# Fitting a minibinder to a rhodanese domain

A phenylalanine sits at one side of this binding site, its ring met by a cluster of nonpolar side chains from the binder. It belongs to our target, a rhodanese domain-containing protein from unclassified Candidatus Dependentiae, and the sequence here may be just one domain of that protein.

Target: MNRTVVFFMLLFLSGCSCEKKKGKPELLVINVLDAELFNDCHIKGSINVSFEQLEDFAKKLDKDTQIVIYCSNYQCTASFLGARMLKQMGFKNIWAYEAGMAGWFQSGLSLEGMCKQPYLTMKNVPLDMEKESDIEIITTQDLQNKLMQTLTSAKAVACGY

Starting binder: MTRKELLDEIYDRLMEEFGLSRQASALIAVIFESILANINADNVDEKAGAAFRYLKREAKEILEREGSEAAEEVIEFLERKFDRVLEEIRQ

Co-folded model of the target and the binder:
């Protein structure tokens, strides 16, 4: 794992590895905004995959991967359609976080960046309620809970060297 | 029609009727829906022309990158659908 180094062996004793455990799928939280907006402000631990690259990125992933997709706020429906695209590709654990970066920012939760863009402080209200959708929408609280569970699981499987 | 229903309709019809890829169809559908976000009965006559010009320009770029042979037909479909949505907003 570690470095390279690792060694030890110099060569061949590759004795150390953090093997992937099959019990819990990895969680990816994906921001589909352009890189400038992601770099300004994003959910701590999320990654940037622009919407136009989302399908190609997802082709490389295990279909059991847990994926949460978010964009700027409730007005941006890219999170919903991105989740639908990935569900059509066979992903089993997919959610749209529709409140988006603005919802996360206004909730005061862990984030990265200067967070200077005006959309972050604008009034952010849900669109009209959807009654029939096969796409699961995740709340801010439930996303926070998922992120905390992943941190706990990652610590439990870390190699003890 | 909700915004998600409109989004899904455009996405599905672009794939089914014009053979566009999933990614191109999704991009165009999101743009189509997003340009309507701030259009209402009070401002539709002011904003609709610029909104459609933006959609048309973006869709043409996407269709060109995809190499679509149906680009003119897609733009015509988008225009007809956009006009129908505007008629609903004006009422």
């Amino acid at each position: 794992m570690n470095r390279t180094v690792v060694f030890f062996m110099l060569l061949f004793l590759s004795g150390c590895s953090c093997e992937k455990k099959k019990g819990k799928p990895e969680l990816l939280v994906i921001n589909v905004l352009d890189a400038e907006l992601f770099n300004d402000c994003h959910i701590k631990g999320s990654i940037n995959v622009s919407f136009e690259q989302l399908e190609d990125f997802a082709k490389k992933l295990d279909k059991d991967t847990q994926i949460v997709i978010y964009c700027s706020n409730y007005q941006c429906t890219a999170s919903f359609l991105g989740a639908r695209m990935l569900k059509q590709m066979g992903f089993k654990n997919i959610w749209a976080y529709e409140a988006g970066m603005a919802g996360w920012f206004q909730s005061g939760l862990s984030l990265e960046g200067m967070c200077k863009q005006p959309y972050l402080t604008m009034k952010n209200v849900p669109l009209d309620m959807e009654k029939e959708s096969d796409i699961e929408i995740i709340t801010t609280q439930d996303l926070q809970n998922k992120l905390m569970q992943t941190l706990t699981s990652a610590k439990a499987v870390a190699c003890g060297y | 029609m909700t915004r998600k229903e409109l989004l899904d309709e455009i996405y599905d019809r672009l794939m089914e009727e014009f053979g566009l890829s999933r990614q191109a169809s999704a991009l165009i559908a999101v743009i189509f829906e997003s340009i309507l976000a701030n259009i209402n009965a009070d401002n539709v006559d002011e904003k609709a022309g610029a909104a459609f010009r933006y959609l048309k320009r973006e869709a043409k770029e996407i269709l060109e990158r995809e190499g679509s042979e149906a680009a003119e037909e897609v733009i015509e479909f988008l225009e007809r659908k956009f006009d129908r949505v505007l008629e609903e907003i004006r009422q």

The 91-residue minibinder meets the target mainly through its first two helices. All the structures and outcomes here are model predictions, with no experiment behind them. Each mutant is built on the best design so far, the baseline, and compared with it. Mutated residues are always the binder's, and the partners they touch are the target's.

## Around the target's Thr77 and Phe80

The first mutant changes Leu7 to Met and Ala37 to Val. Leu7 rests against the target's Phe80 and Leu81, while Ala37 grazes Gln75. With these mutations, the binder's predicted hold tightens, and both enter the baseline. Met7 only brushes Thr77 and Leu81, and Val37 has no steady partner. The binder's Glu33 gains a hydrogen bond to the Thr77 backbone, but the contacts offer no clear explanation.

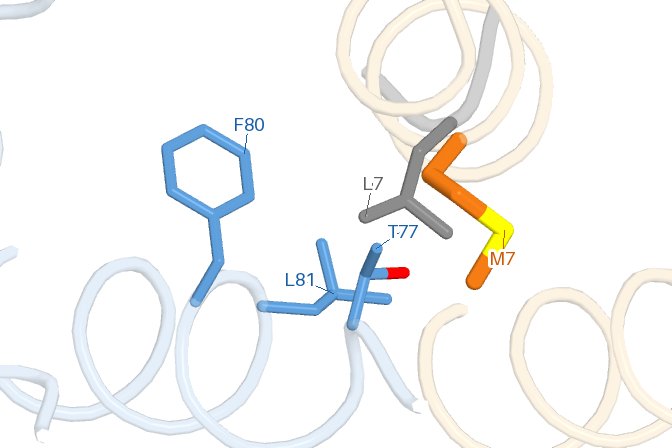
Leu7 to Met beside Thr77, Phe80 and Leu81, with the old side chain gray, the new one orange and target residues blue. Throughout, dashed lines are the polar contacts of just the one model drawn; the description keeps to bonds found in a majority of the models.

Next come Asp8 to Pro and Ala26 to Val. Asp8 touches Phe80 and forms a salt bridge with Arg84, and Ala26 lies against Phe51 and Leu81. The predicted effect is strongly unfavorable. Pro8 loses the salt bridge, and Val26 trades Leu81 for Met85. Proline, lacking a backbone NH, may strain the first helix, and branched valine may crowd its spot.

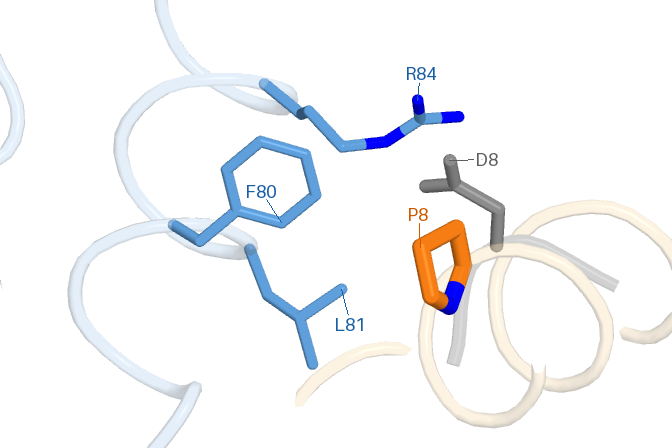
Asp8 to Pro near Phe80, Leu81 and Arg84.

Arg3 to Gln is paired with Glu33 to Pro. Arg3 hydrogen-bonds to Gln75 and touches Leu127, while Glu33 touches Cys76 and hydrogen-bonds to Thr77. This mutant is expected to bind about as well as the baseline, which stays. Gln3 skims Leu127 and Asp128, and Pro33 simply leans on Thr77. The lost hydrogen bonds seem dispensable, perhaps because water can replace them.

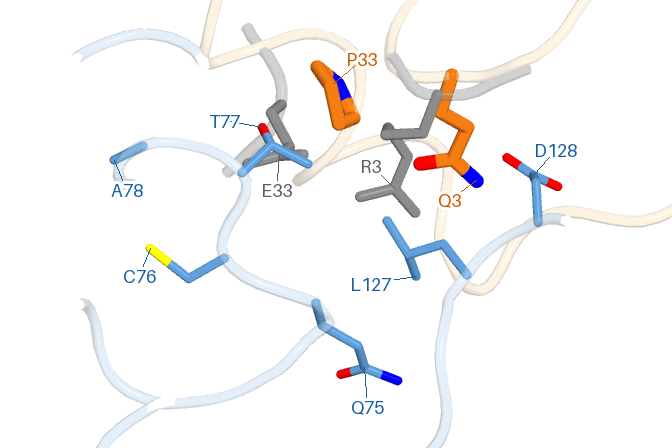
Glu33 to Pro and Arg3 to Gln, with Gln75, Cys76, Thr77, Ala78, Leu127 and Asp128.

Another mutant takes Lys4 to His and Glu33 to Asn. Lys4 touches Phe80 and pairs with Glu98, and Glu33 again starts beside Cys76 and Thr77. The modelled grip strengthens, so both mutations join the baseline. His4 nestles among Phe80, Glu98, Asp128 and Ile137, hydrogen-bonding to both acids. Asn33 stays against Thr77 and bonds to the Gln75 backbone. Histidine's flat, polar ring plausibly suits a niche that is both greasy and acidic, though neither mutation is tested alone.

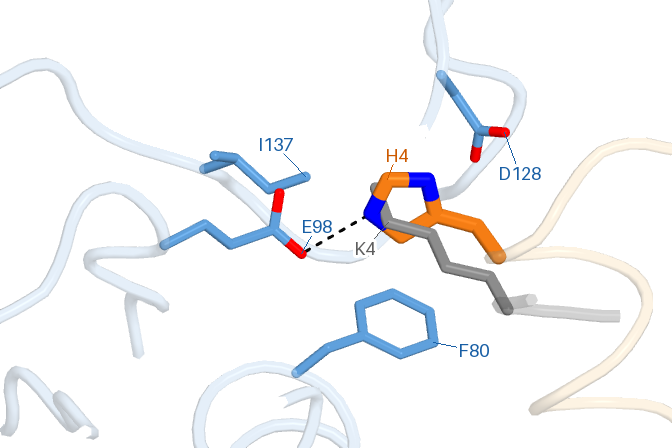
Lys4 to His among Phe80, Glu98, Asp128 and Ile137.

## The rim, from Gln75 to Glu55

Asp12 to Pro comes with Val37 to Leu. In the current baseline, Asp12 grazes the target's Gln88 and Val37 touches Gln75. The pair is predicted to be unfavorable. Leu37 keeps its partner, Pro12 has no lasting contact, and the binder's His4 no longer presses against Glu98. A proline disturbing the first helix is the likelier cause.

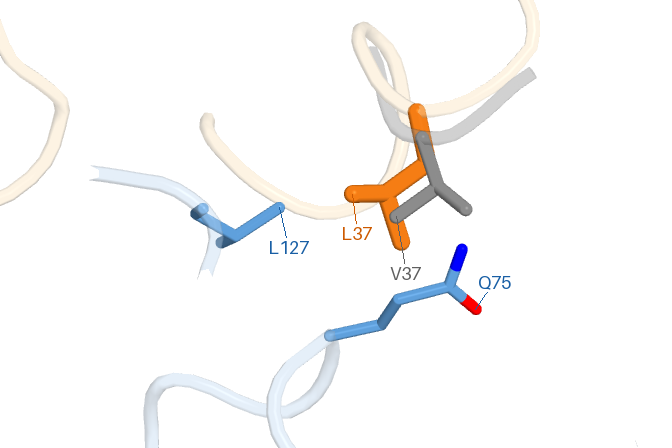
Val37 to Leu near Gln75 and Leu127.

Now Arg22 goes to Tyr and Asn33 to His. Arg22 lies along Met85 and Gln88 and forms a salt bridge with Glu55, while Asn33 links Gln75 and Thr77. Given these mutations, predicted binding falls short of the baseline. Tyr22 adds contact with Met89 but makes no polar link to Glu55. His33 touches Thr77 and Leu127 without the bond to Gln75. Extra surface may be a poor substitute for satisfying Glu55.

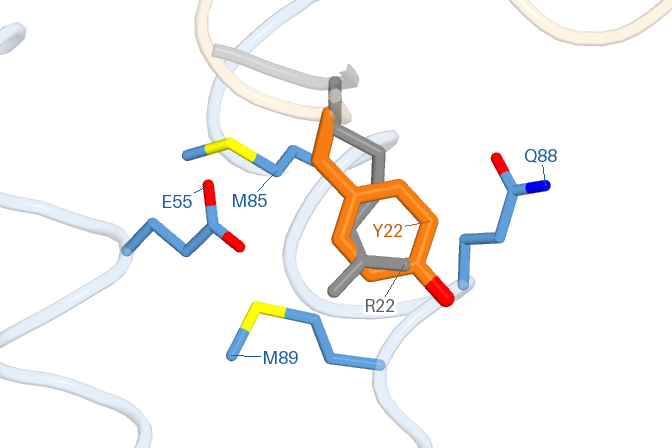
Arg22 to Tyr beside Glu55, Met85, Gln88 and Met89.

## The helix bearing Leu81 and Arg84

Met7 to Leu restores the starting residue, alongside Ala29 to Leu. Met7 now sits against the target's Thr77, Phe80 and Leu81, and Ala29 against Leu81. The computed hold is essentially unchanged, and neither mutation is kept. Leu7 retains Thr77 and Phe80, and Leu29 touches Leu81, which the binder's Tyr11 and Val30 let go. The nonpolar contact seems merely redistributed.

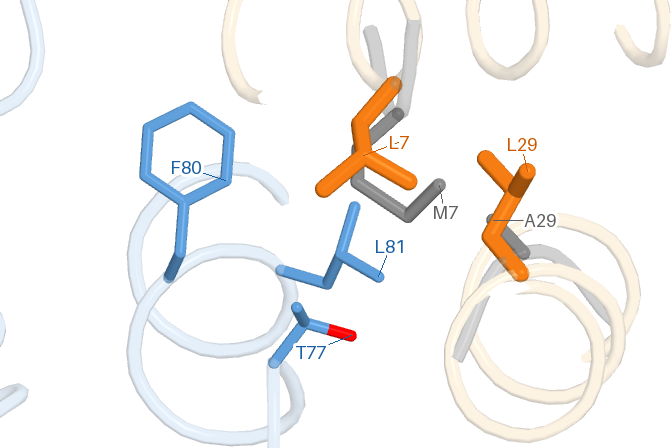
Met7 to Leu and Ala29 to Leu, with Thr77, Phe80 and Leu81.

His4 to Arg is combined with Tyr11 to Trp. His4 occupies its niche between Phe80 and Asp128. Tyr11 covers Leu81, Arg84 and Met85 and hydrogen-bonds to Gln88. The prediction is sharply unfavorable. Arg4 forms salt bridges with Glu98 and Glu130 but gives up Asp128 and Ile137, and Trp11 loses Gln88. New charge pairs apparently cannot make up for a poorer fit at one or both positions.

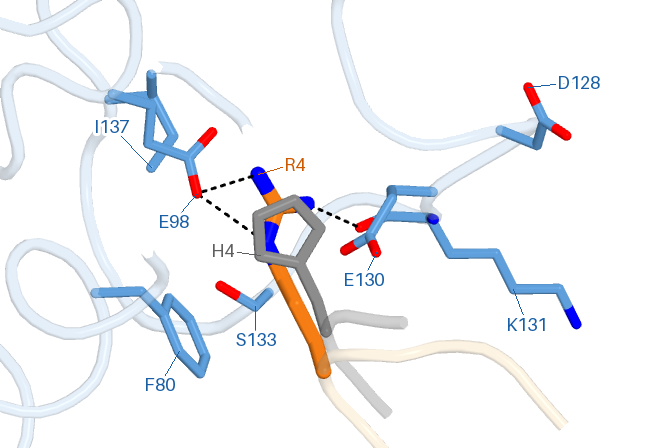
His4 to Arg amid Phe80, Glu98, Asp128, Glu130, Lys131, Ser133 and Ile137.

The next mutations are Tyr11 to Ala and Ile62 to Thr. Tyr11 spans Leu81 to Gln88, whereas Ile62, on the third helix, makes no steady target contact. The mutant is expected to bind far less well, and no reliable bound arrangement emerges. Removing the ring probably uncovers a broad patch, though a polar residue at 62 could also unsettle the binder's fold.

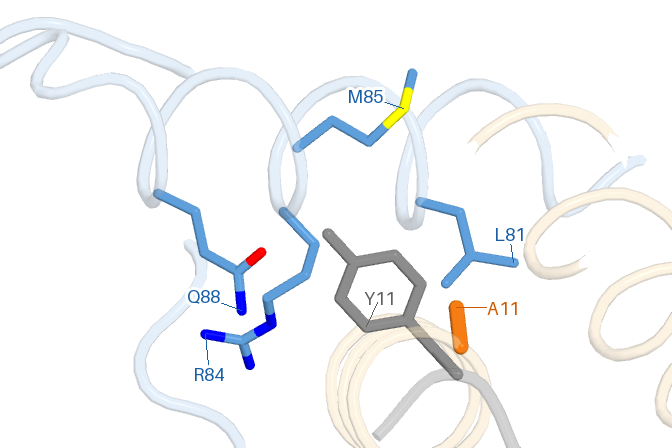
Tyr11 to Ala, laid onto the earlier design's pose, with Leu81, Arg84, Met85 and Gln88.

Met15 to Leu accompanies Arg22 to His. Met15 lightly touches Gln88, and Arg22 holds its salt bridge to Glu55. With this pair, the predicted hold loosens. Leu15 settles against Gln88, and the binder's Tyr11 loses its hydrogen bond there. His22, like tyrosine, reaches Met89 without bonding to Glu55, which again may be the cost.

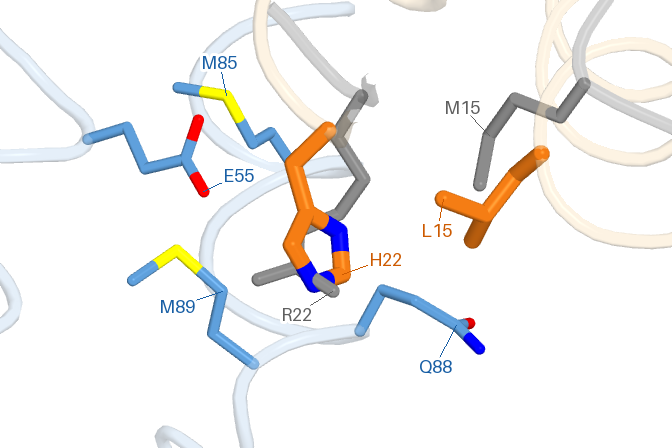
Arg22 to His and Met15 to Leu, with Glu55, Met85, Gln88 and Met89.

## Between Phe51 and Gln88

Leu27 to Met is tried with Val37 to Leu. Leu27 touches the target's Phe51, and Val37 touches Gln75. No real effect is predicted, so the baseline stands. Both contacts survive, and Met27 also reaches Glu52. These positions seem to accept similar nonpolar residues, which adds to the suspicion that Pro12 caused the earlier decline seen with Leu37.

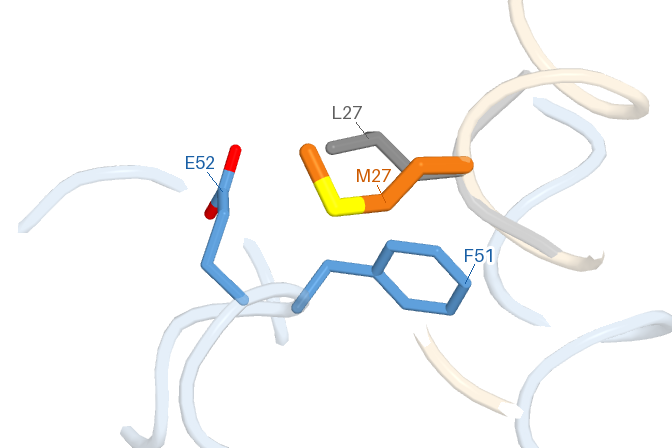
Leu27 to Met beside Phe51 and Glu52.

Then come Asp12 to His and Arg22 to Gln. Asp12 just reaches Gln88, and Arg22 pairs with Glu55. This mutant is expected to roughly equal the baseline, and is not carried forward. His12 grazes Arg84, while Gln22 touches Met85 and hydrogen-bonds to Glu55. A neutral donor may therefore serve Glu55 as well as a charge does. The binder's Tyr11 loses its bond to Gln88 here too, so that bond looks optional.

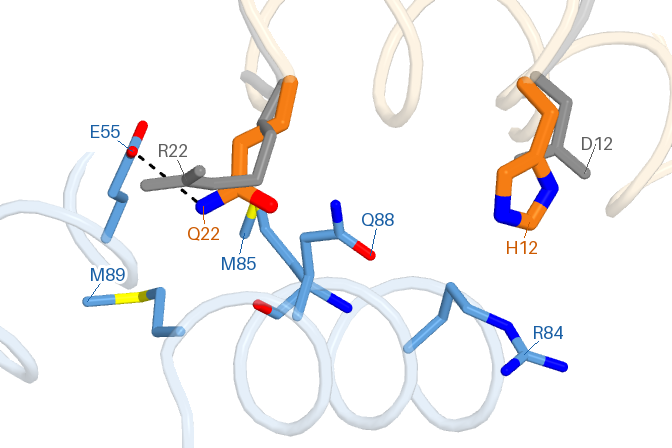
Arg22 to Gln and Asp12 to His, with Glu55, Arg84, Met85, Gln88 and Met89.

Asp8 to Tyr is joined by Leu27 to Gly. Asp8 touches Phe80 and pairs with Arg84, and Leu27 leans on Phe51. The modelled hold weakens drastically, leaving no trustworthy complex to inspect. Tyrosine cannot form the salt bridge, and glycine both removes a nonpolar side chain and tends to destabilize helices. Either could be responsible.

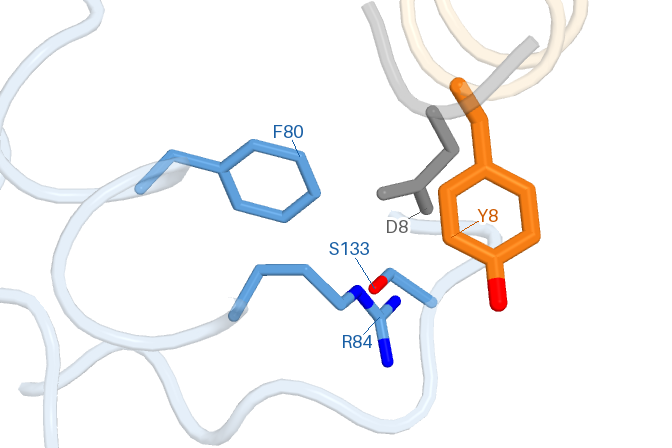
Asp8 to Tyr, laid onto the earlier design's pose, with Phe80, Arg84 and Ser133.

Tyr11 to His and Arg22 to Ala alter two residues that both touch Met85 and Gln88. Tyr11 also covers Leu81 and Arg84, and Arg22 pairs with Glu55. The computed effect is heavily unfavorable. His11 keeps Leu81 and hydrogen-bonds to Arg84 but loses Met85 and Gln88, and Ala22 retains only Met85. The shorter side chains probably leave this end of the site poorly covered.

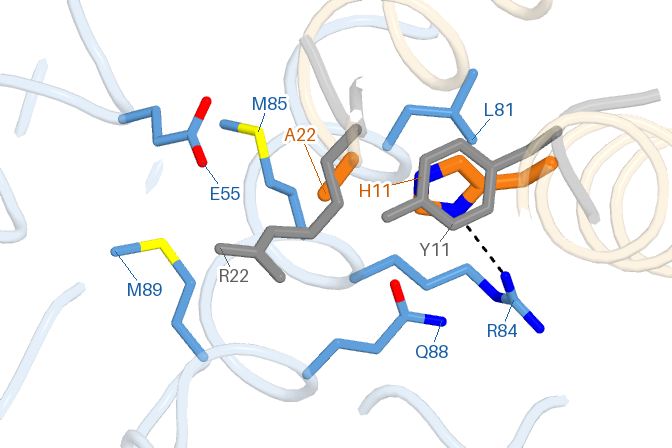
Tyr11 to His and Arg22 to Ala, with Glu55, Leu81, Arg84, Met85, Gln88 and Met89.

## The second helix against Phe51 and Glu52

Thr2 to Arg is paired with Ala26 to Ser. Thr2 touches the target's Asp128, and Ala26 is tucked against Phe51 and Met85. Predicted binding falls far below the baseline. The binder docks differently, with Ser26 skimming Met129 and Glu130 and Arg2 finding no steady partner. A hydroxyl may be unwelcome in the greasy original spot, or losing Thr2 may disturb the start of the first helix.

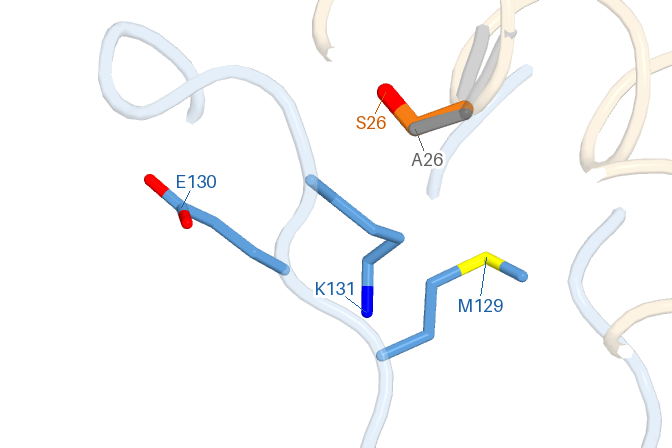
Ala26 to Ser, with the old binder laid onto the new pose, near Met129, Glu130 and Lys131.

Gln23 to Phe comes with Val30 to Leu. Gln23 hydrogen-bonds to the backbone of Phe51 and Glu52, and Val30 touches Phe51, Ala78 and Leu81. The predicted hold stays about the same, as does the baseline. Phe23 rests against Phe51 and Glu52, and Leu30 adds Thr77, while the binder's Asn33 loses its contacts. Added nonpolar surface may offset the missing hydrogen bonds.

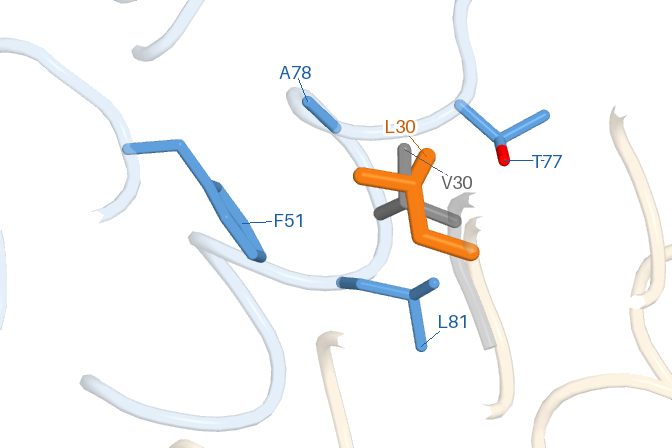
Val30 to Leu among Phe51, Thr77, Ala78 and Leu81.

Next are Glu5 to Asp and Ala26 to Ile. Glu5 sits near the like-charged Glu132, and Ala26 meets Phe51 and Met85. The pair is predicted to be very unfavorable. Asp5 has no steady contact. Ile26 adds Leu81, but the binder's Tyr11 loses that same partner and its Arg22 loses Gln88. As with valine, a branched side chain may wedge the surfaces apart.

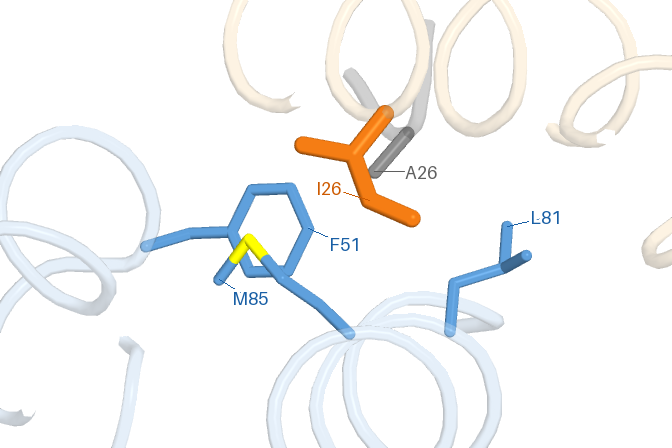
Ala26 to Ile against Phe51, Leu81 and Met85.

Asp12 to His returns, this time with Gln23 to Glu. Asp12 grazes Gln88, and Gln23 bonds to the backbone of Phe51 and Glu52. This mutant is expected to fall well short of the baseline. The binder adopts another pose, with Glu23 bonding to Arg84 and Ser133, close to Asp134, and His12 brushing Thr77. Since His12 was tolerated earlier, the likely cause is a negative charge repelled by Glu52 and Glu55 in the original pose.

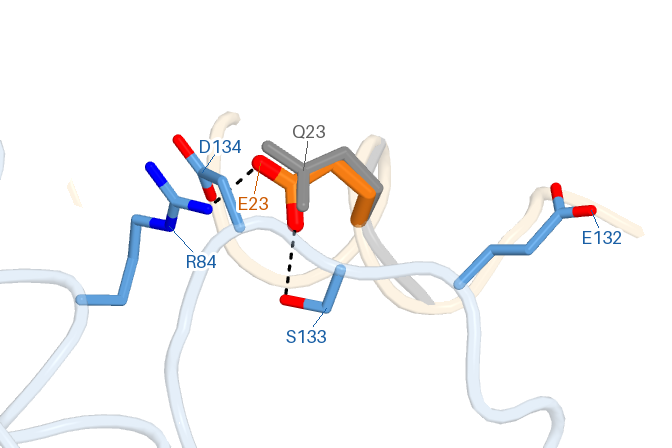
Gln23 to Glu, with the old binder laid onto the new pose, near Arg84, Glu132, Ser133 and Asp134.

## The whole interface

The best design carries Lys4 to His, Leu7 to Met, Glu33 to Asn and Ala37 to Val. It is predicted to bind far better than the starting binder.

Final binder: MTRHELMDEIYDRLMEEFGLSRQASALIAVIFNSILVNINADNVDEKAGAAFRYLKREAKEILEREGSEAAEEVIEFLERKFDRVLEEIRQ

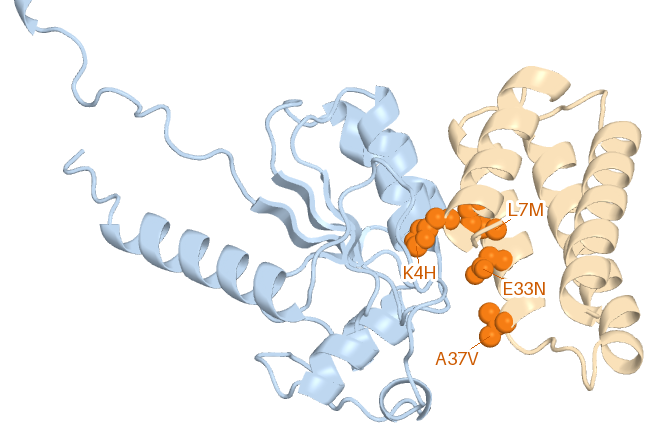
The final complex, with the target pale blue, the binder pale orange and the side chains that differ from the start as orange spheres.

Because the mutations come in pairs, lessons about single positions are inferences. The predictions favor a nonpolar center over the target's Phe51, Phe80, Leu81 and Met85. On the binder, that means tyrosine at 11, a small nonpolar alanine at 26, and medium-sized hydrophobic residues at 7, 27 and 30, where similar substitutes appear acceptable.

Around that center, they favor histidine at binder position 4 for the target's Glu98 and Asp128, aspartate at 8 for Arg84, and arginine or glutamine at 22 to bond with Glu55. Binder positions 3, 33 and 37 look more forgiving.

The predictions argue against prolines at 8 or 12, glycine at 27, a ring at 22, replacing Tyr11, and anything branched or polar at 26. They also disfavor an acid at binder position 23, where the target already presents negative charge.